Client: How does a small helical binder grip a surface where greasy side chains lie among charged residues and exposed backbone? My target is alkyl hydroperoxide reductase AhpD from Planctomycetota.

Target sequence: MTIATPALDLLRDTLPDELKDIRLNLSSLIGGEHLQPQQTLGIALAAAEFLKCRVLAASLQSDIRAGLASMAPAMISDAIAAAGLMAMNTVYYRFRHMIGKESYESRPARLRMSRLAQPATSKIDFEFMSLGCAALAGCEACIKNHEASLVHLGESEDACHDAVRIAAVISATACGLQ

Starting minibinder, 66 residues: NSSEEIEKQIENAERILAILIQLLPVLIRRFKRSGDKDTIKEIKKIVKRIKAIIKIIKELKKEQKQ

Folding the sequences together gives this model.
Amino acid sequence: MTIATPALDLLRDTLPDELKDIRLNLSSLIGGEHLQPQQTLGIALAAAEFLKCRVLAASLQSDIRAGLASMAPAMISDAIAAAGLMAMNTVYYRFRHMIGKESYESRPARLRMSRLAQPATSKIDFEFMSLGCAALAGCEACIKNHEASLVHLGESEDACHDAVRIAAVISATACGLQ
Amino acid sequence: NSSEEIEKQIENAERILAILIQLLPVLIRRFKRSGDKDTIKEIKKIVKRIKAIIKIIKELKKEQKQ
């Protein structure tokens, strides 16, 4: 089962010959075996939003609206929310991990994260988006937490691997659209 | 074409138009960095597509008023 991505395809075709491998990776991205197509697009959009690549985010939003109909508003809303929350959380939790002091670890974060508990789509979809953003940020603690959460929710390691592969390809694509 | 279908087509076309417009600065910066004449060909293609989609939007809006 596939979803057409004409706007993403337009951006893919715009990438220069030096990024030929990335064009090929984008072409195979939607056909991943361990995620639903809508999950792939949601992770890709969250990654593009996290990377602040406007044209890529706009293209993914356009393809989501055209291809997911009634699911599109919730998916776009959660991708934006996941990117914003992970931008905050990866700064904070990387600090706590790197400093390594018990006094910081026992301190309440005092950061609001209510969207994580009540996402517009699903806990699983939001966690995949968050994992992709955590990988982009290189936040070890965030990566472990979100992967563990997904496995606890019944998702496979293969699905988590695919989520990170999507974020990696989007990162390279954003580099080529600068 | 129902009125709802025409409105969705206009919305989709306007999103594509915005994307094409956002691609122009990307390609212009690439040309400034490299001088690659293939980039000029891509810019010309994008401008042609912008003109075509503007025409489509105008025609859809006329149909919507009928």
């Amino acid at each position: 089962m596939t979803i057409a991505t004409p706007a993403l395809d337009l951006l893919r075709d715009t990438l220069p010959d030096e990024l030929k491998d990335i064009r090929l990776n984008l072409s195979s991205l939607i056909g991943g075996e361990h995620l639903q197509p809508q999950q792939t697009l949601g992770i890709a959009l969250a990654a593009a939003e996290f990377l602040k690549c406007r044209v890529l985010a706009a293209s993914l939003q356009s393809d989501i609206r055209a291809g997911l109909a009634s699911m599109a508003p919730a998916m776009i809303s959660d991708a934006i929310a996941a990117a914003g929350l992970m931008a905050m959380n990866t700064v904070y939790y990387r600090f706590r991990h790197m400093i390594g002091k018990e006094s910081y670890e026992s301190r309440p974060a005092r950061l609001r994260m209510s969207r994580l508990a009540q996402p517009a789509t699903s806990k699983i979809d939001f966690e995949f988006m968050s994992l992709g953003c955590a990988a982009l940020a290189g936040c070890e603690a965030c990566i472990k937490n979100h992967e563990a959460s997904l496995v606890h929710l019944g998702e496979s390691e293969d699905a988590c691997h695919d989520a990170v592969r999507i974020a990696a390809v989007i990162s390279a694509t954003a580099c080529g659209l600068q | 074409n129902s009125s709802e279908e025409i409105e969705k087509q206009i919305e989709n076309a306007e999103r594509i138009l915005a994307i094409l417009i956002q691609l122009l600065p990307v390609l212009i910066r690439r040309f400034k960095r490299s001088g690659d004449k293939d980039t000029i060909k891509e810019i010309k293609k994008i401008v042609k597509r912008i003109k075509a989609i503007i025409k489509i939007i105008k025609e859809l809006k006329k149909e919507q008023k009928q």

Consultant: It has to cover nonpolar surface while giving partners to the polar groups it takes out of water. All structures here are computed rather than measured, as is every verdict on whether binding rises, falls or holds. Each round applies its binder substitutions to the running best and is compared with it.

Client: Take E to K at position 42. Gain, loss or neutral for binding?

Consultant: A predicted gain, and it becomes the running best. E42, on the binder's second helix, has no lasting contact. K42 rests against target T14 and hydrogen-bonds to the backbone of target T14 and L15. Reaching this patch, or shedding the acid, apparently outweighs the like charge of target R23 nearby.

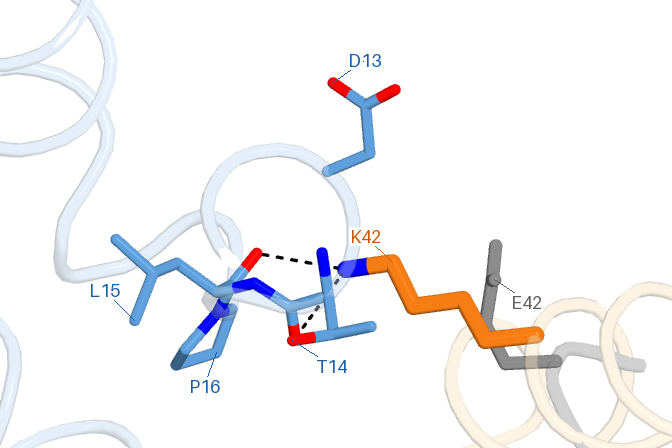
E to K at position 42, with the old side chain gray, the new one orange, and target D13, T14, L15 and P16 blue. The close-ups each come from a single predicted structure, whose polar contacts are dashed; the text follows the consensus of the predictions, so the two can differ.

Client: With R to M at position 49, does binding drop?

Consultant: No, it is predicted to hold steady. Either side chain reaches from the second helix to target L10, suggesting that this contact needs no charge. The running best keeps R49.

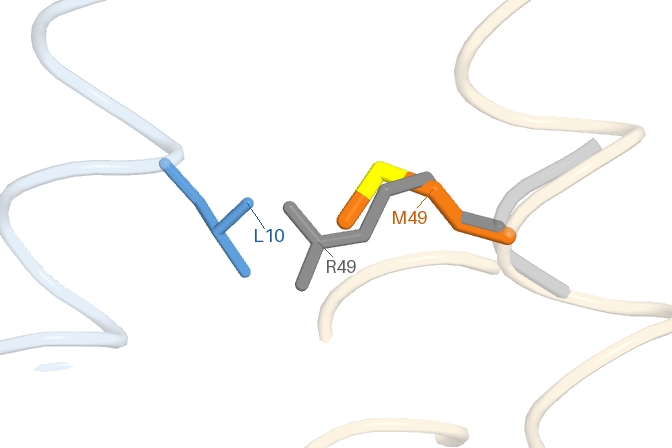
R to M at position 49, beside target L10.

Client: What follows from R to Y at position 15, Q to M at position 22 and L to A at position 27?

Consultant: Decline, as modelled, so none is kept. All sit on the first helix. Y15 still meets target R65 but loses arginine's hydrogen bond and packing with target S62. M22 stays on target V55, while A27 gives up a faint touch on target T14. Binder K42 and R49 gain polar contacts with target D13, evidently too little to compensate. No single substitution can be blamed.

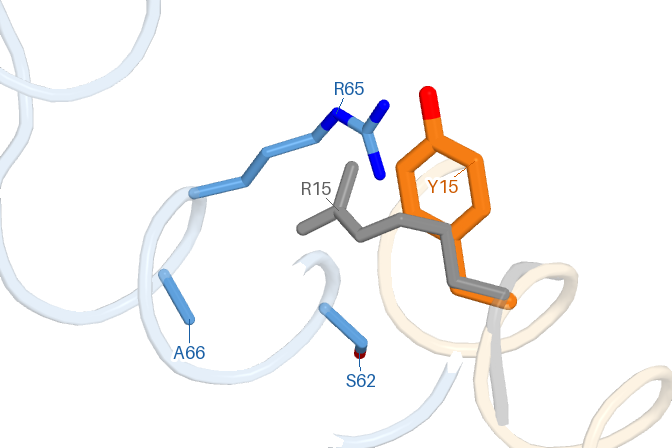
R to Y at position 15, with target S62, R65 and A66.

Client: How would you label R to Q at position 30?

Consultant: A predicted loss, so R30 stays. From the first helix, arginine lies against target P16 and hydrogen-bonds to the backbone of target T14 and G176, linking segments far apart in sequence. The shorter glutamine keeps P16 and T14 but misses G176, which plausibly explains the cost. Binder K42 also stops packing against T14.

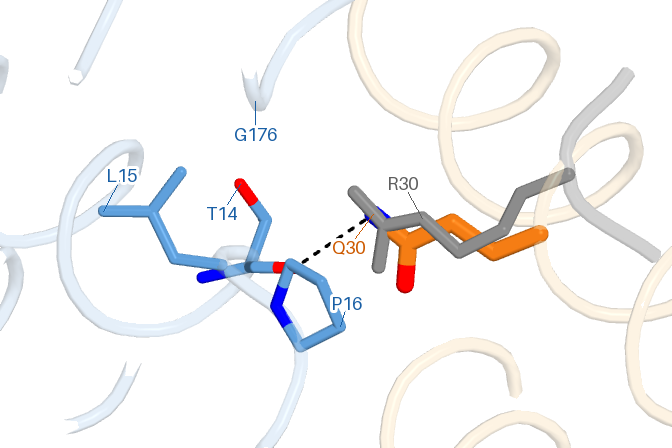
R to Q at position 30, with target T14, P16 and G176.

Client: Does K to M at position 42 weaken binding?

Consultant: No, computed binding is about level, and K42 remains. Methionine keeps the packing against target T14, losing both the backbone hydrogen bonds and the like charge near target R23. Those effects may cancel, or the packing may be what counts.

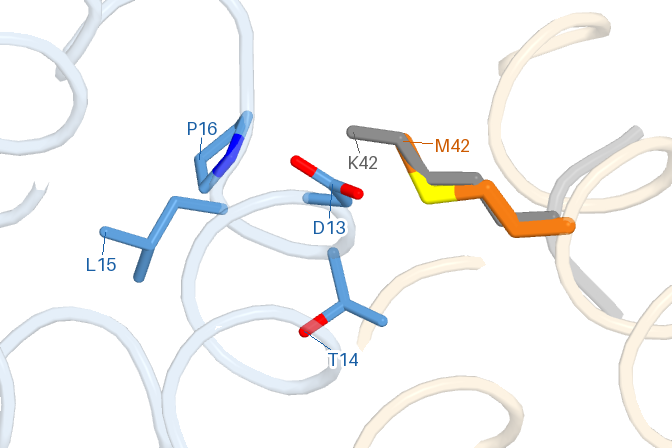
K to M at position 42, near target T14 and L15.

Client: Sum up I to L at position 16, I to L at position 19 and L to E at position 20.

Consultant: A steep predicted decline, and the set is discarded. Along the first helix, L16 still meets target A7, and L19 trades target A58 for A7 while keeping S59. E20 puts a carboxylate against target L10, where leucine lay. Stripping water from that charge is a likely penalty, though the round doesn't isolate it.

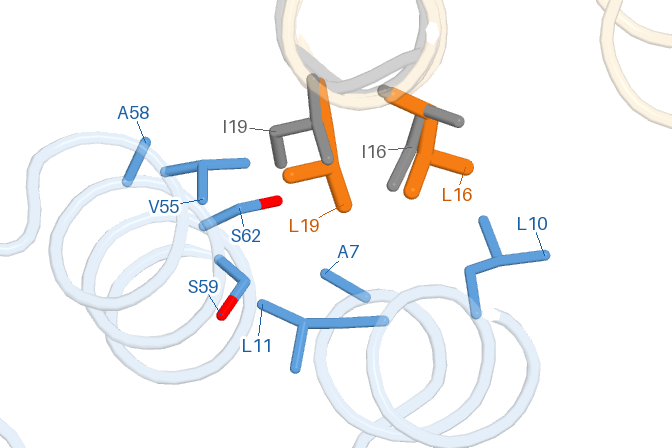
I to L at positions 16 and 19, with target A7, L10, A58 and S59.

Client: Is S in place of R at position 30 a gain, a loss or neutral?

Consultant: A large predicted loss, so arginine stays. Serine only grazes target P16 and seems too short for either backbone hydrogen bond. Binder R15, I16 and I19 also lose contacts, and a new hydrogen bond from binder R29 to the backbone of target L177 doesn't rescue it.

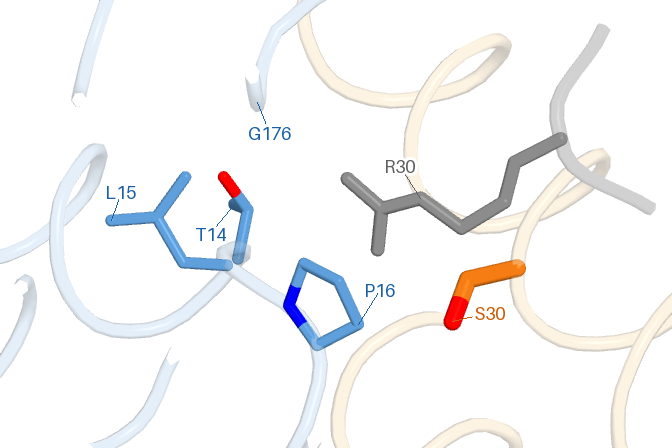
R to S at position 30, with target T14, P16 and G176.

Client: With Q to M at position 22 alone, does binding fall?

Consultant: No, it climbs in the prediction, giving a new running best. Glutamine meets only target V55, whereas methionine also lies against target R54 and A58. Its flexible, nonpolar chain probably fits this helical surface better. That suggests the earlier decline involving M22 arose from its companions or their combination.

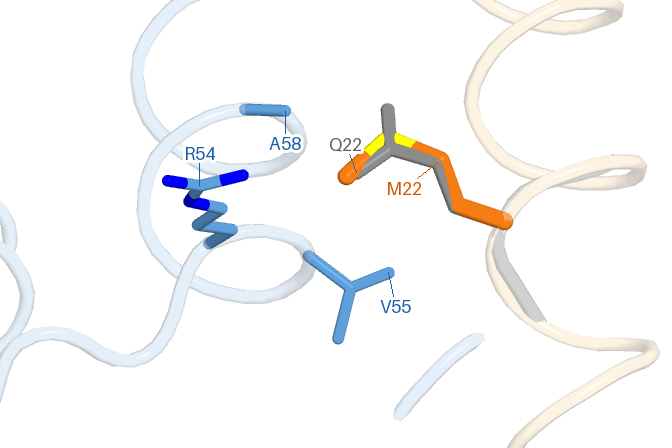
Q to M at position 22, with target R54, V55 and A58.

Client: Briefly, what comes of R to M at position 15, V to L at position 26 and K to A at position 42?

Consultant: A sharp decline in modelled binding, with nothing carried forward. M15 keeps its packing but loses the hydrogen bond to target S62. On the same helix, L26 only brushes target V55 and L177, whereas valine sat against L177. A42 lets go of the target, and binder I16 and M22 lose contacts too. Several small losses may be adding up.

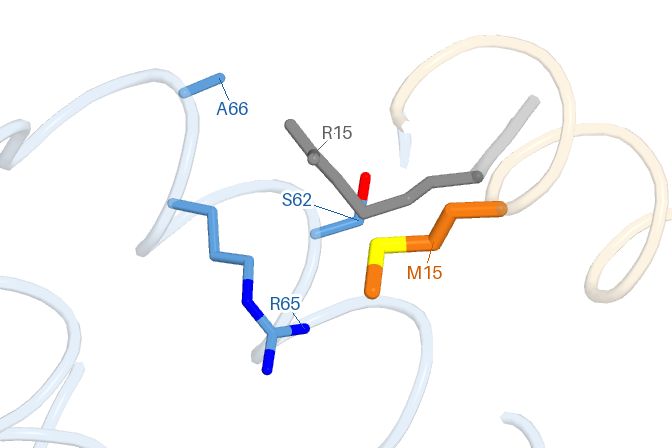
R to M at position 15, with target S62, R65 and A66.

Client: Which label fits M to Y at position 22?

Consultant: Loss, predicted to be large, so M22 stays. Tyrosine retains target V55 but not R54 or A58. Binder I19, L23 and V26 each lose packing, although L23 picks up target L10. The rigid ring may unsettle the way the helix sits.

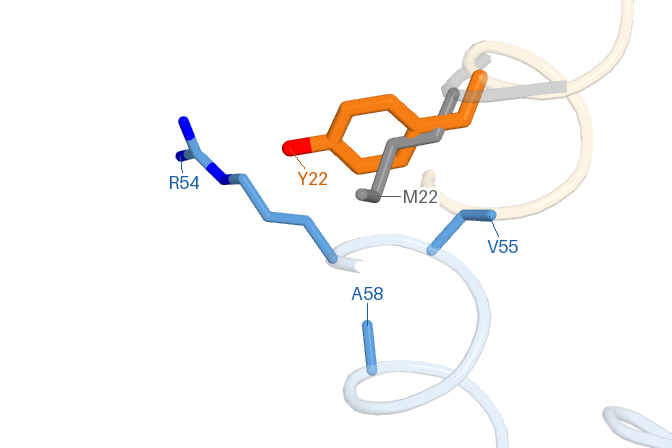
M to Y at position 22, with target R54, V55 and A58.

Client: Does binding drop with R to G at position 15, R to M at position 30 and K to M at position 42?

Consultant: Yes, it is expected to drop heavily, and the running best stands. G15 loses its target contacts, and glycine generally destabilizes helices. M30 skims its neighbours without hydrogen-bonding to them, while M42 still meets target T14. Since M42 alone was neutral earlier, suspicion falls on the other two.

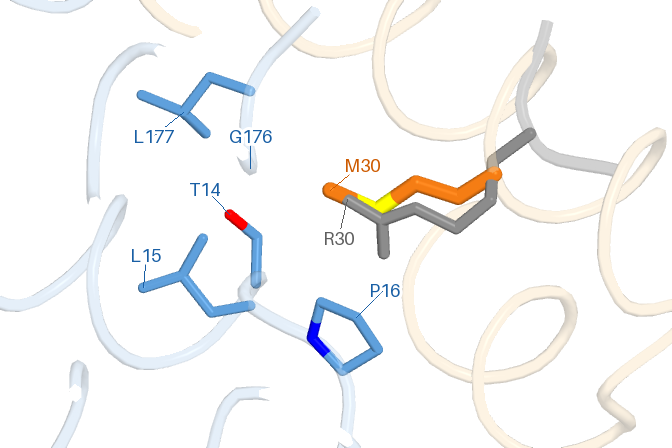
R to M at position 30, with target T14, P16, G176 and L177.

Client: Give me a short verdict on M to W at position 22, R to Y at position 30 and R to I at position 49.

Consultant: A severe predicted decline, and all are dropped. The variant cannot be placed reliably on the target, so no new contacts explain it. Bulky rings replacing binder M22 and R30 are plausible culprits, but that is conjecture.

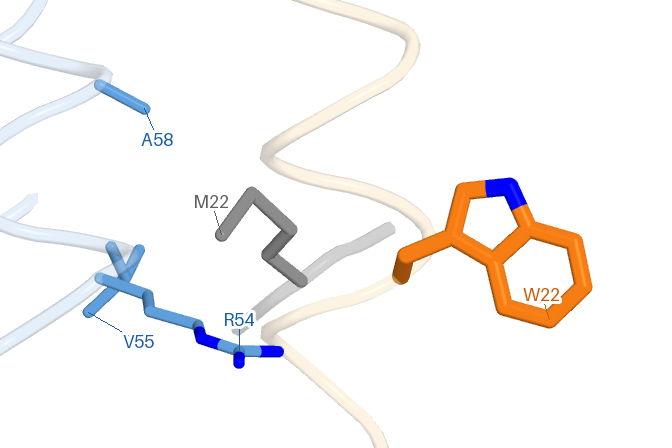
M to W at position 22, overlaid on the earlier design's pose beside target R54, V55 and A58.

Client: Gain, loss or neutral for N to M at position 12?

Consultant: Neutral by prediction, so N12 remains. On the first helix, methionine turns a glancing contact with target A66 into real packing. However, binder I16 leaves target A7 and binder R15 sits near the like charge of target R65, perhaps offsetting it.

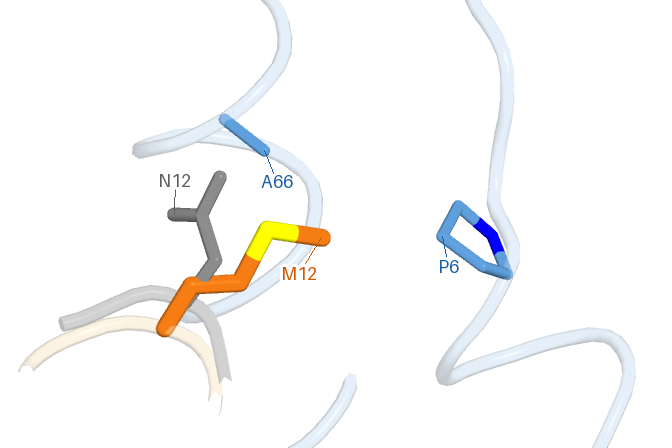
N to M at position 12, with target P6 and A66.

Client: And does N to W at position 12 lower binding?

Consultant: No, modelled binding holds, and the running best is unchanged. Tryptophan merely brushes target S62 and A66, while binder M22 loses target R54. This looks like a tolerant edge, where extra bulk buys little.

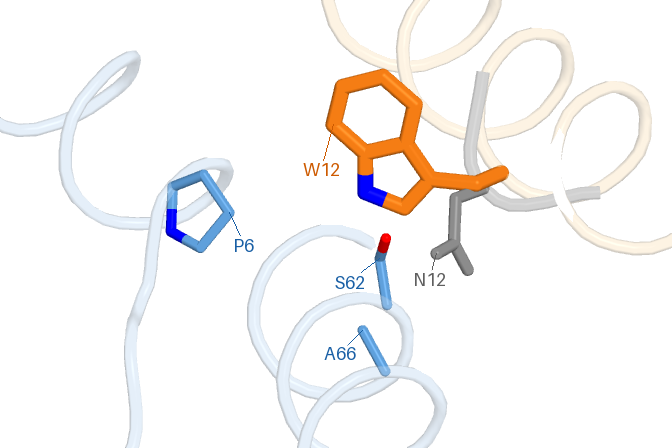
N to W at position 12, with target P6, S62 and A66.

Client: A verdict on I to M at position 16, L to A at position 20 and S to R at position 34?

Consultant: Improvement, as predicted, and all three enter the running best. M16 extends beyond target A7 to P6 and L10, while the small A20 largely withdraws from L10. Farther along the first helix, R34 forms a salt bridge with target E18, where serine had no steady partner. Binder L23 gains target L10 and binder I46 gains target L10 and T14, though binder R15 loses its hydrogen bond to target S62. Repacking, charge pairing or both could be responsible.

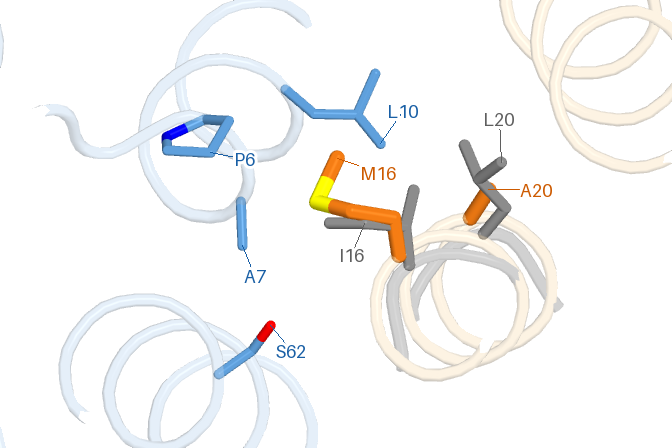
I to M at position 16 and L to A at position 20, with target P6, A7 and L10.

Client: How do you class N to M at position 12, R to L at position 15 and R to W at position 30?

Consultant: As a large computed loss, so none is adopted. No trustworthy bound arrangement emerges, leaving no contacts to interpret. M12 was tolerated earlier, so removing the binder's arginines is the likelier cause, especially given the sensitivity of position 30.

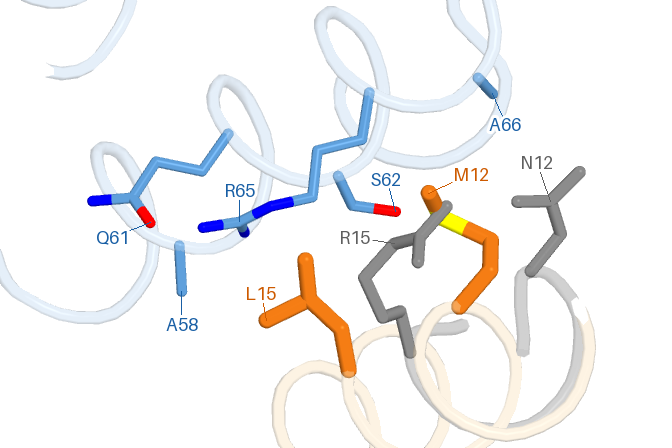
R to L at position 15 and N to M at position 12, with target S62, R65 and A66.

Client: Does binding suffer with K to R at position 42?

Consultant: No, it is predicted to stay level, and K42 is retained. Arginine keeps target T14, adding a salt bridge to target D17 and a hydrogen bond to the backbone of target D13. Yet it remains near target R23, and binder I46 loses T14. Extra polar contacts need not pay, perhaps because water already satisfies those groups.

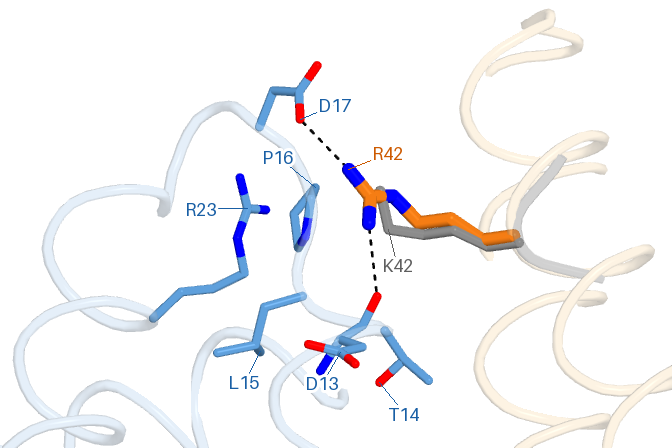
K to R at position 42, with target D13, T14, D17 and R23.

Client: What is the effect of I to L at position 6?

Consultant: None predicted, so I6 stays. Neither side chain engages the target from this early part of the first helix, and their chemistry is much alike.

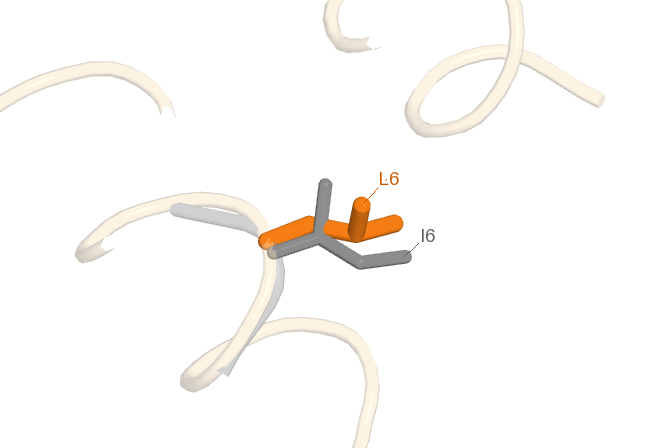
I to L at position 6, with no target residue close enough to draw.

Client: Which design is best overall?

Consultant: The one combining I to M at position 16, L to A at position 20, Q to M at position 22, S to R at position 34 and E to K at position 42. It is predicted to bind far better than the start, with a confidently modelled interface.

Its sequence: NSSEEIEKQIENAERMLAIAIMLLPVLIRRFKRRGDKDTIKKIKKIVKRIKAIIKIIKELKKEQKQ

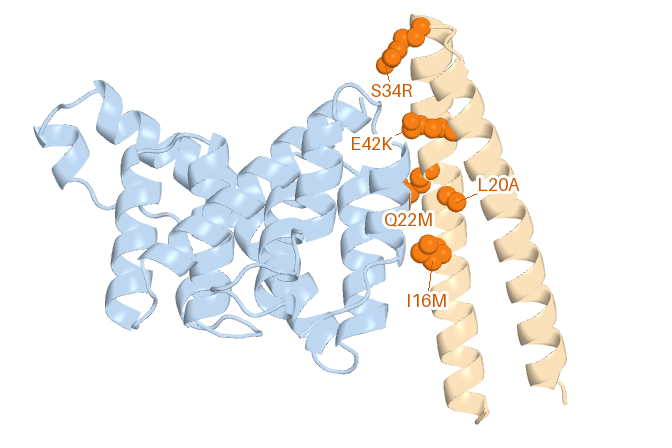
The whole final complex, with the target pale blue, the binder pale orange and side chains that differ from the start as orange spheres.

Client: So what does this target want from a binder?

Consultant: The predictions favor a nonpolar stripe on the first helix. Binder M16, I19, M22, L23 and V26 cover the target around A7, L10, V55, A58 and L177, supported by I46 from the binder's second helix. At position 22, flexible methionine outdoes both glutamine and tyrosine.

Beside that stripe, they favor binder R30 bridging the backbone of target T14 and G176; every variant replacing it fares worse. Binder R33 bonds to the backbone of target Q178, and binder R34 pairs with target E18, although M16, A20 and R34 earn credit only as a group. Position 42 accepts lysine, methionine or arginine, all long enough to reach target T14. Binder R15 seems worth keeping, but is never changed alone.

Positions 6, 12 and 49 tolerate the single substitutions tried without benefit. The predictions argue against shortening binder R30, putting an aromatic ring at position 22 and, less certainly, pressing an acid against target L10.